# Supplementary Note: Stepwise redesign of a nanobody against a calcium-binding protein

The target was a calcium-binding protein, and the sequence used may represent one domain of it. The binder was a nanobody, a single antibody domain that reaches its target mainly through three loops, CDR1, CDR2 and CDR3. Both chains are numbered sequentially from their first residue.

Target sequence: MVEEAIVDCYNESEQVTGLYTMIEDNLAVPFETTVLGVPVTVVRVQLTLRDEIVAVCRRAGTRQTVPLLDLPLPSPPPAGSEWIAAYHHWRRGG

Starting nanobody sequence: EVQLVESGGGLVQAGGSLRLSCVASGIPIEYLFLAWYRQPPGNERDWVATILRDMTVYADSVKGRFTVSRDNAKNTLYLQMNSLEPEDTATYYCWDVIGKIWGQGTLVTVSS

Co-folded model of the target and the binder:
């Protein structure tokens, strides 16, 4: 019964893809922040195969990813960062 | 298949108000991930407001003036626009973020 009730609705993976789309379209990049005391430049976001949204960061010429939910935001935050807050909210209510 | 039809656009004086509607079909609206976008004349489409579940998110340029809501019984998304400015002049679109489906658009003109 429960499985039939959700057949015609968007599932969580599709919703995360929608959140990713809104973040990719609206989050102003590049921006700088500090992760564990190290300055990094966030250059874009990426959706992983496990349906997690990650920040792609550059530090001293190397690239690494940081889960977007763990990324500290600068003050003031970049334009479009309300979509990162939406992602936090979705994860908690979700 | 989701289909979206916008209405409610028109000519309004600066400082005025207007309510846009987006009627959805195919999926109950409470399960859709819908956004309002607008395209000013000669410019690209800009995001305006979004509703997902009970969460609403607004672009900075419209915060405090625009309110998004929905009526599940009518399968309709609304955009209440108050304190309109000439810069709000645009064609307004409803967009299914997941299905990548746009409505046809409704023109809003704000005169000074």
């Amino acid at each position: 019964m429960v499985e039939e009730a959700i057949v015609d609705c968007y599932n969580e993976s599709e919703q995360v893809t929608g959140l990713y789309t809104m973040i990719e379209d609206n989050l102003a990049v590049p921006f700088e922040t500090t992760v564990l005391g190290v300055p990094v430049t966030v250059v874009r976001v990426q959706l992983t195969l496990r349906d997690e949204i990650v920040a792609v960061c550059r530090r001293a010429g190397t690239r690494q990813t940081v889960p977007l939910l763990d990324l500290p935001l600068p003050s003031p935050p970049p334009a479009g960062s309300e979509w990162i807050a939406a992602y936090h909210h979705w994860r908690r209510g979700g | 298949e989701v289909q979206l039809v916008e209405s409610g656009g028109g000519l309004v004086q600066a400082g005025g108000s207007l309510r846009l509607s987006c009627v959805a079909s195919g999926i109950p609206i409470e399960y859709l991930f819908l956004a309002w976008y607008r395209q000013p004349p000669g410019n690209e489409r800009d995001w305006v407001a979004t509703i997902l579940r009970d969460m609403t998110v607004y672009a900075d340029s419209v915060k405090g003036r625009f309110t998004v809501s929905r009526d599940n019984a009518k399968n309709t998304l609304y955009l209440q626009m108050n304190s309109l400015e000439p810069e709000d002049t645009a064609t307004y679109y409803c967009w299914d973020v997941i299905g990548k489906i746009w409505g046809q658009g409704t023109l809003v003109t704000v005169s000074s």

All structures and outcomes described here were computed; none was measured, and whether any of these nanobodies really binds is unknown.

In the starting model, the nanobody sat across two helical stretches of the target, one running from about E14 to N26 and the other from E82 to G93, and also touched the loop formed by V7, D8, C9 and Y10. From CDR1, the binder's I27 and L32 lay against the target's Y10, Y31 met C9, and F33 reached between the helices to G18, L19, M22 and W83. From CDR2, T50 and V57 rested on the target's W83, V57 also touched E82, M55 covered A86 and H89, and R53 hydrogen-bonded to Q15 while stacking against W90. In CDR3, W95 and V97 contacted the first helix, I98 spanned Y10, E14 and Q15, D96 hydrogen-bonded to Y10, and K100 did so to T21. The framework residues Y37 and W47 added further contacts with M22 and its surroundings. One feature looked unfavorable: the binder's D60 lay near the target's E82, and both are negatively charged.

Each step below compared a variant with the parent sequence, meaning the best design up to that point. A variant replaced the parent only if it ranked above it.

## 1. R53N

The replacement R53N, in CDR2, was predicted to bind worse than the parent sequence, which was kept. In the parent, the binder's R53 hydrogen-bonded to the target's Q15 and packed against W90. The model of the variant was too uncertain to say what N53 touched. Asparagine is shorter than arginine and carries no charge, so it was probably less able to maintain both contacts.

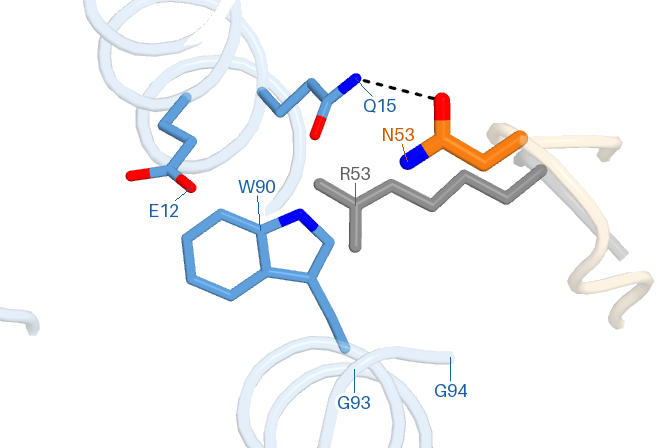
Close-up of R53N with the target's Q15, W90 and G93; the old side chain is gray, the new one orange and the target's residues blue. Dashes in these pictures mark polar contacts in a single prediction; only those that persist from model to model count as bonds in the text.

## 2. T50K

Lysine in place of threonine at position 50, also in CDR2, was predicted to bind worse, and the parent sequence stayed unchanged. The binder's T50 had rested against the target's W83, a large aromatic residue. No reliable placement was obtained for K50. A plausible reason is that a long, charged side chain suited this spot beside W83 less well than a small, uncharged one.

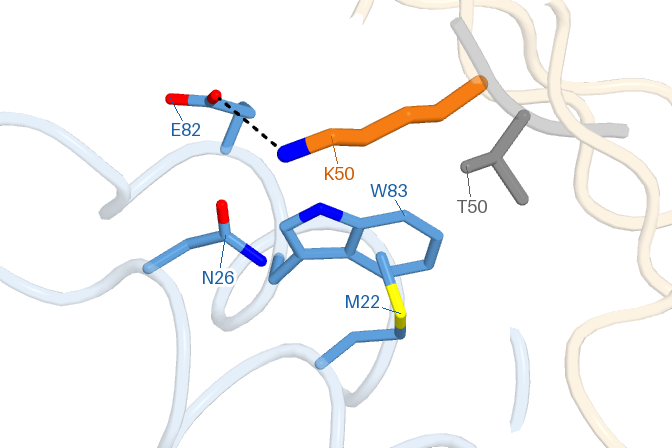
Close-up of T50K with the target's M22, N26, E82 and W83.

## 3. D54Y

The CDR2 replacement D54Y was predicted to bind worse, so D54 was retained. In the parent, this aspartate made only marginal contact with the target's H89. The position of Y54 could not be modelled with confidence, and the parent's slight contact does not by itself account for the drop. The change did remove a negative charge near a histidine and add a bulky ring, and either may have contributed.

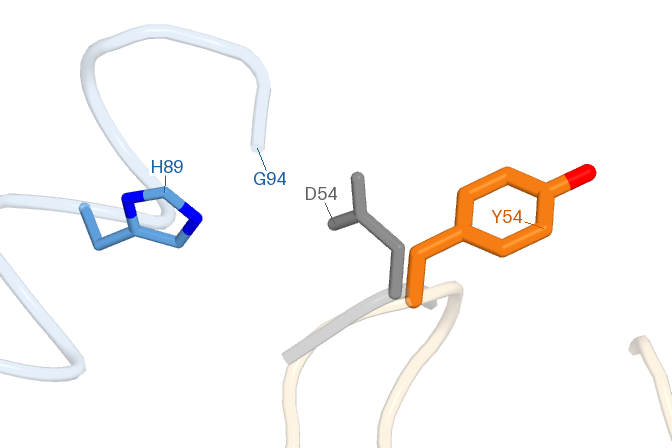
Close-up of D54Y with the target's H89 and G94.

## 4. Y31N

Replacing the CDR1 tyrosine at position 31 with asparagine gave a variant predicted to bind about as well as the parent sequence. With no gain, the parent was kept. Y31 had packed against the target's C9, and N31 did the same in the new model. The matching contact fits the neutral result, and suggests that the large aromatic ring contributed little here.

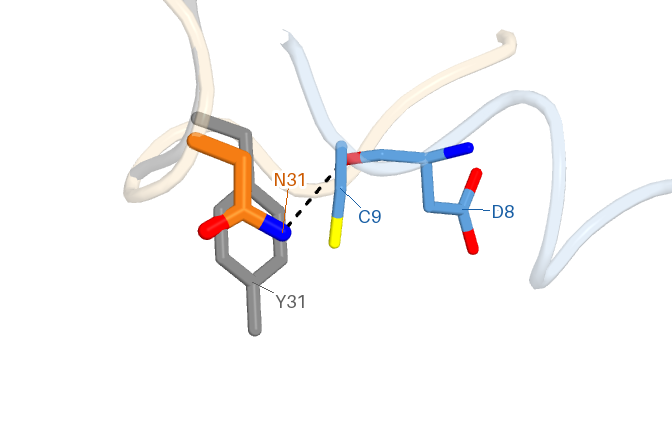
Close-up of Y31N with the target's D8 and C9.

## 5. R53H

Position 53 was changed again, this time to histidine, and R53H was predicted to bind worse than the parent sequence, which therefore still carried R53. The contacts at stake were the hydrogen bond to the target's Q15 and the packing on W90. H53 had no dependable modelled position. Histidine keeps a ring that could in principle lie against W90, but it is shorter than arginine and usually uncharged, which may explain the loss.

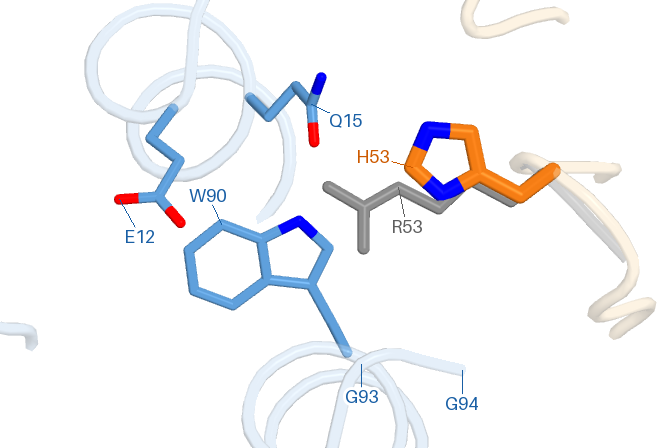
Close-up of R53H with the target's Q15, W90 and G93.

## 6. D96S

In CDR3, D96S was predicted to bind worse, and the parent sequence was carried on without it. The binder's D96 had hydrogen-bonded to the target's Y10. What S96 did instead could not be modelled reliably. Serine can also form hydrogen bonds, but it is smaller and lacks aspartate's negative charge, so it was probably a weaker partner for Y10.

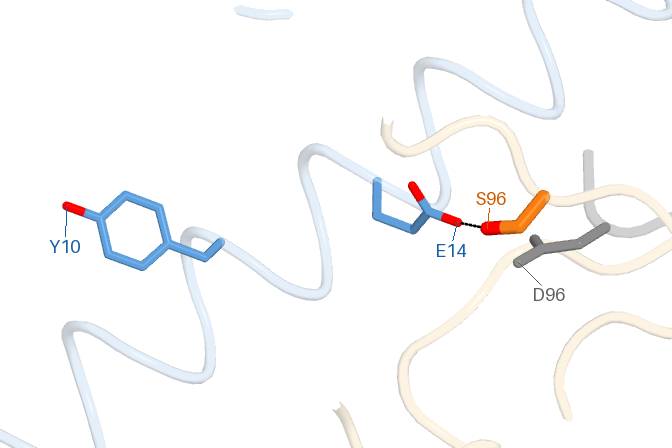
Close-up of D96S with the target's Y10 and E14.

## 7. P28N, Y31D, I98V and G99N

Four replacements were made together, P28N and Y31D in CDR1 and I98V and G99N in CDR3. The combination was predicted to bind worse than the parent sequence, and none of the four was kept. In the parent, P28 had no lasting contact with the target, Y31 packed on C9, I98 covered Y10, E14 and Q15, and G99 only grazed Y10. None of the new side chains could be placed with confidence. Since the changes were made together, the loss cannot be assigned to any one of them.

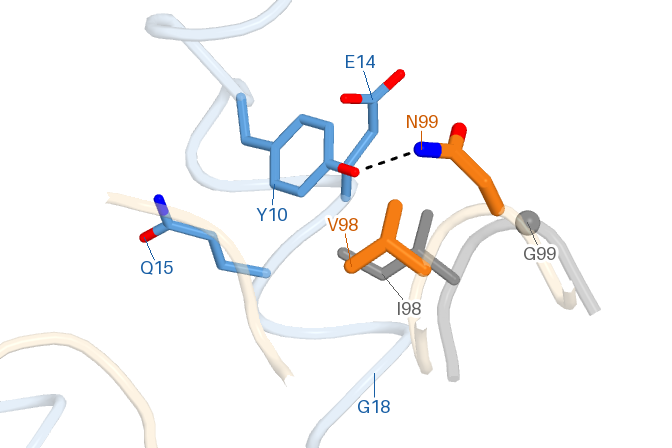
Close-up of I98V and G99N with the target's Y10, E14, Q15 and G18.

## 8. V97F

The CDR3 replacement V97F was predicted to bind better, and it became part of the parent sequence. The binder's V97 had touched the target's G18, T21 and M22; F97 packed on L19, M22 and W83. The aromatic ring probably filled this greasy area between the helices more fully than valine could. The neighborhood shifted as well: F33 gave up G18 and L19 for Q15 and W90, I27 gained D8, and L32 lost its packing on Y10.

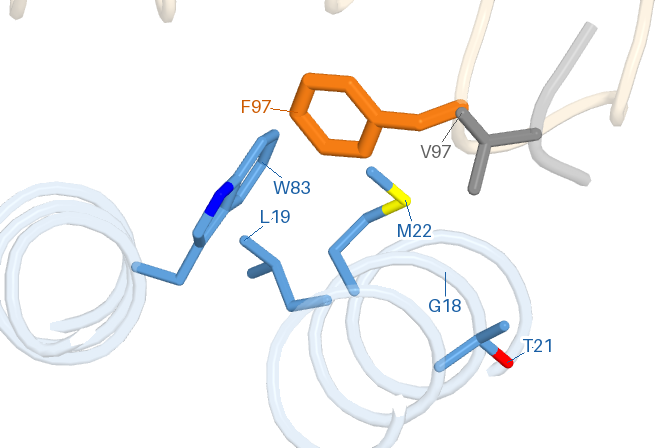
Close-up of V97F with the target's G18, L19, T21, M22 and W83.

## 9. L32F, F33W, R53S and M55E

This step combined L32F and F33W in CDR1 with R53S and M55E in CDR2. The result was predicted to bind far worse, and the parent sequence was left as it was. In that parent, L32 was only just in reach of the target's Y10, F33 packed on Q15 and W90, R53 hydrogen-bonded to the backbone of W90 and packed on G93, and M55 covered A85, A86 and H89. The variant's own contacts could not be modelled reliably. Placing a charged glutamate against the two alanines looks unfavorable, but the step does not separate its effect from the other three.

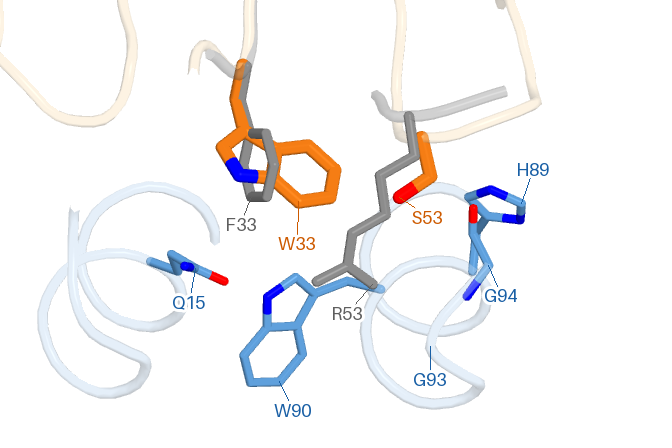
Close-up of F33W and R53S, laid onto the earlier design's pose, with the target's Q15, H89, W90 and G93.

## 10. I98V

Tested alone in CDR3, I98V was predicted to bind far better than the parent sequence and was carried forward. The binder's I98 had packed on the target's Y10, E14, Q15 and G18; V98 kept the first three and released G18. Nearby, F97 picked up G18, R53 regained W90, and F33 gained Y10 while losing W90. I27 lost both D8 and Y10. Valine is only slightly smaller than isoleucine, and these mixed changes do not explain so large a gain.

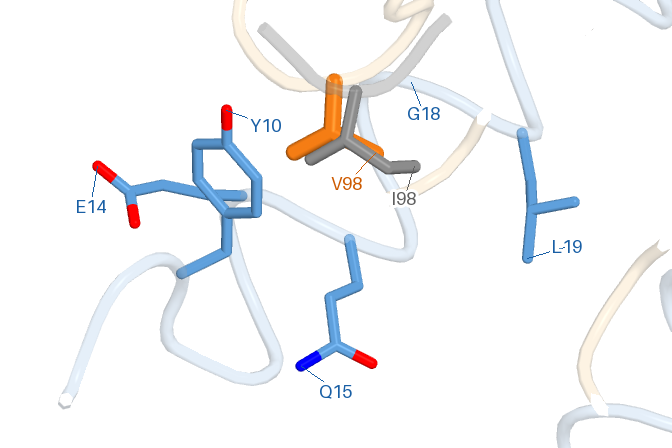
Close-up of I98V with the target's Y10, E14, Q15 and G18.

## 11. V98P

The newly introduced valine was next replaced by proline. V98P was predicted to bind far worse, so V98 remained in the parent sequence. P98 still packed on the target's Y10 and Q15 but no longer on E14, while F33 exchanged Y10 for W90. One lost contact seems too little to explain a large drop. Proline's rigid ring restricts the backbone, and a strained CDR3 is one possible cause that a list of contacts would not show.

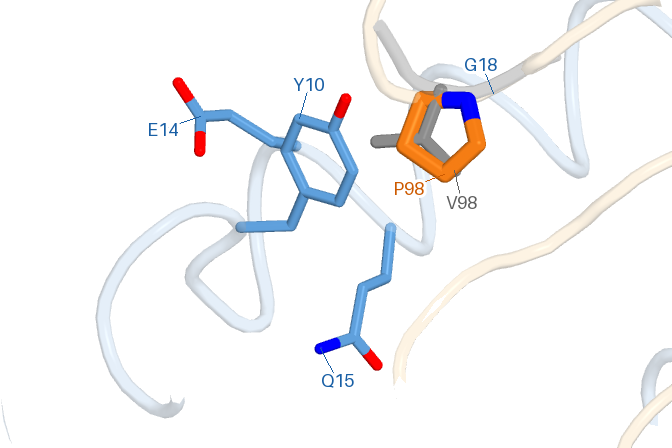
Close-up of V98P with the target's Y10, E14, Q15 and G18.

## 12. V57I

In CDR2, V57I was predicted to bind better, and the parent sequence took it on. The binder's V57 had packed on the target's E82 alone; I57 touched both E82 and W83. The extra carbon of isoleucine probably allowed this added nonpolar contact with the tryptophan.

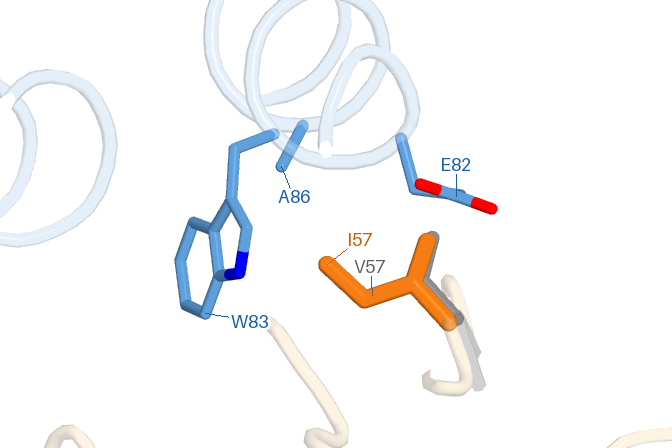
Close-up of V57I with the target's E82, W83 and A86.

## 13. L32M

The CDR1 replacement L32M was predicted to bind far worse, and L32 was kept. Leucine had packed against the target's Y10, whereas M32 hardly reached it. Elsewhere, the binder's L52 lost its contact with A86. Both side chains are nonpolar and similar in size, so the weaker contacts agree with the direction of the change but do not clearly explain its magnitude.

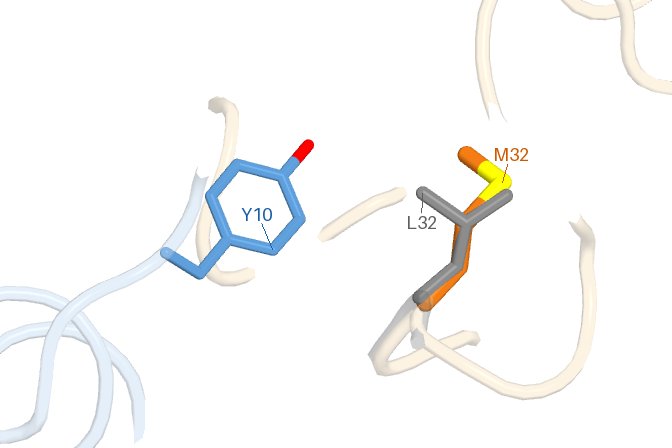
Close-up of L32M with the target's Y10.

## 14. D54L

Leucine at position 54 of CDR2 was predicted to bind far worse than the parent sequence, which kept its aspartate. By this stage D54 was hydrogen-bonded to the target's H89. L54 packed on H89 instead, as did the binder's L52, but leucine's side chain cannot form a hydrogen bond, and its loss probably mattered. Other contacts also disappeared: the hydrogen bond from R53 to the backbone of W90, the packing of M55 on A86, and a salt bridge between K63 and E82.

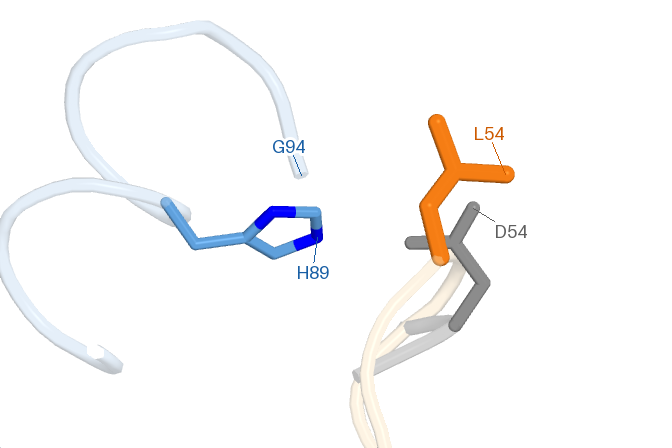
Close-up of D54L with the target's H89 and G94.

## 15. F97L

At position 97 in CDR3, F97L was predicted to bind far worse, and the phenylalanine stayed. F97 had packed on the target's G18, L19, M22 and W83, while L97 kept only G18 and M22. Leucine is nonpolar too, but it is smaller and has no aromatic ring, which probably left L19 and W83 poorly covered. Y37 also lost M22 and L52 lost A86, although the close approach of D60 to E82, two like charges, was relieved.

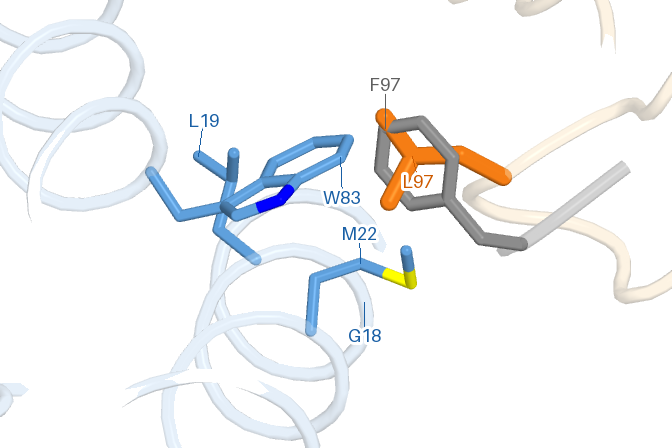
Close-up of F97L with the target's G18, L19, M22 and W83.

## 16. I57W

Tryptophan at position 57 of CDR2 was predicted to bind far worse than the parent sequence, so I57 was retained. The isoleucine had packed on the target's E82 and W83. No trustworthy position was found for W57. The likeliest reason is size: the space that accepted isoleucine may not accommodate a much larger double ring.

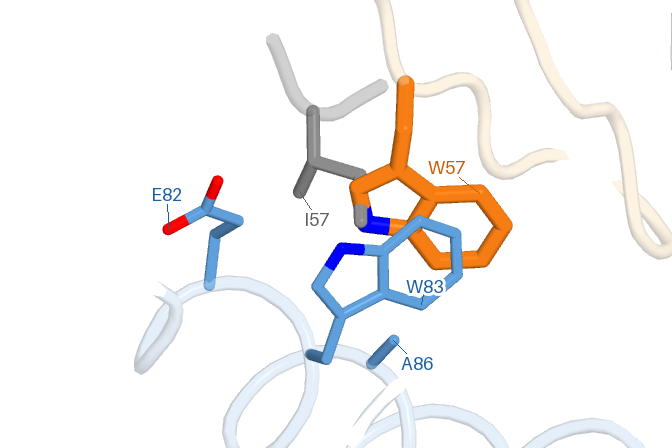
Close-up of I57W with the target's E82, W83 and A86.

## 17. L32R, M55I, F97I and V98N

Four positions changed at once: L32R in CDR1, M55I in CDR2, and F97I and V98N in CDR3. The combination was predicted to bind far worse, and the parent sequence was unaffected. It had L32 on the target's Y10, M55 on A85, A86 and H89, F97 on G18, L19, M22 and W83, and V98 on Y10, E14 and Q15. The variant gave no reliable picture of the replacements. Together they put polar or charged groups at two nonpolar contacts and removed an aromatic ring from a third, but their separate effects remain unknown.

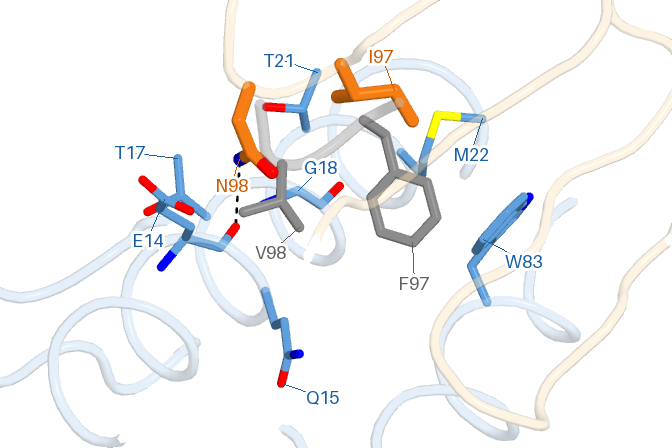
Close-up of F97I and V98N with the target's E14, Q15, G18, M22 and W83.

## 18. L32M, T50G, V98P and G99R

This step joined L32M in CDR1, T50G in CDR2, and V98P and G99R in CDR3. The set was predicted to bind better, and all four replacements entered the parent sequence. Three of them reduced contact: M32 barely met the target's Y10, G50 barely met W83, and P98 held Y10 and E14 but not Q15. R99 did the opposite. Where G99 had only brushed Y10, the arginine formed salt bridges with D8 and E14, hydrogen-bonded to the backbone of C9, and packed on Y10 and E14. I27 also gained D8, P28 gained V7, and the backbone of F33 hydrogen-bonded to Y10. The new charge pairing is the most visible gain, but the step does not isolate its contribution.

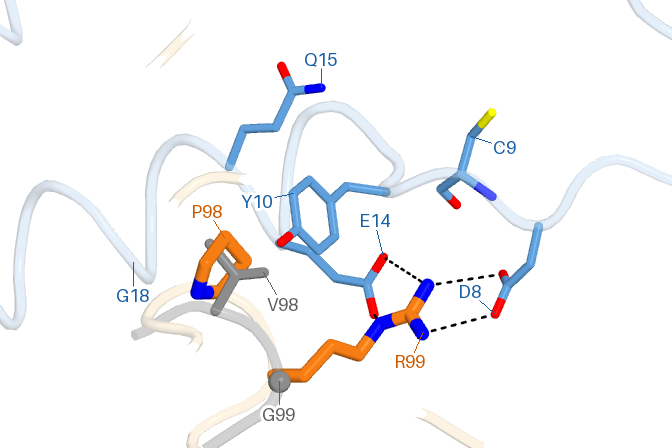
Close-up of V98P and G99R with the target's D8, C9, Y10 and E14.

## 19. R99D

Aspartate in place of the new CDR3 arginine was predicted to bind far worse, and R99 was kept. The parent's R99 had paired with the target's D8 and E14, bonded to the backbone of C9, and packed on Y10 and E14. D99 could not be placed with confidence. The replacement reversed the charge, setting a negative side chain near two negative target residues, and repulsion is a likely reason for the drop.

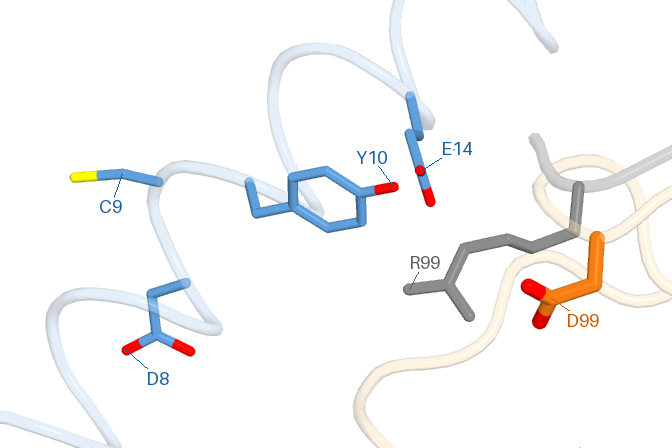
Close-up of R99D with the target's D8, C9, Y10 and E14.

## The final design

The best design overall was the one reached at step 18. It differed from the starting nanobody by L32M, T50G, V57I, V97F, I98P and G99R, and was predicted to bind far better than that starting point.

Final nanobody sequence: EVQLVESGGGLVQAGGSLRLSCVASGIPIEYMFLAWYRQPPGNERDWVAGILRDMTIYADSVKGRFTVSRDNAKNTLYLQMNSLEPEDTATYYCWDFPRKIWGQGTLVTVSS

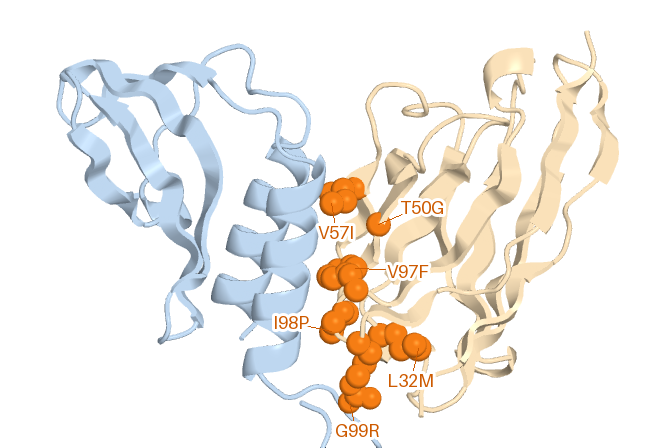
The whole final complex, with the target in pale blue, the binder in pale orange and the side chains that differ from the start as orange spheres.

## What this target wants from a binder

The predictions favor an aromatic side chain at binder position 97, facing the target's G18, L19, M22 and W83. Phenylalanine ranked above valine there, and leucine ranked far below phenylalanine. Isoleucine appeared only within a failed combination, so it adds little evidence.

Near the target's D8 and E14, the predictions favor positive charge. Arginine at position 99 arrived with three other changes, so its own gain was not isolated, but replacing it with aspartate was strongly unfavorable. Negative charge is best avoided here.

On CDR2, position 57 favored a medium-sized nonpolar side chain against E82 and W83: isoleucine ranked above valine, and tryptophan far below. At position 53, arginine ranked above both asparagine and histidine, in keeping with its reach toward Q15 and W90. At position 54, aspartate ranked above tyrosine and leucine, and keeping an acidic group near H89 appears sensible. Aspartate also ranked above serine at position 96, where it hydrogen-bonds to Y10. Lysine was unfavorable at position 50; glycine was tolerated there, though only as part of a successful set.

Positions 32 and 98 call for caution. Methionine at 32 and proline at 98 were each strongly unfavorable alone, yet both belong to the best design, so their effect seems to depend on the surrounding sequence. Position 31 was more forgiving, since asparagine did about as well as tyrosine.

M55 covered A85, A86 and H89 in the final model, but it was varied only in combinations, so its importance is inferred from contacts alone. The closeness of the binder's D60 to the target's E82 also remained, and no step tested a change there. Overall, the predictions favor an aromatic residue between the helices, positive charge beside D8 and E14, and retention of the polar contacts made by R53, D54 and D96.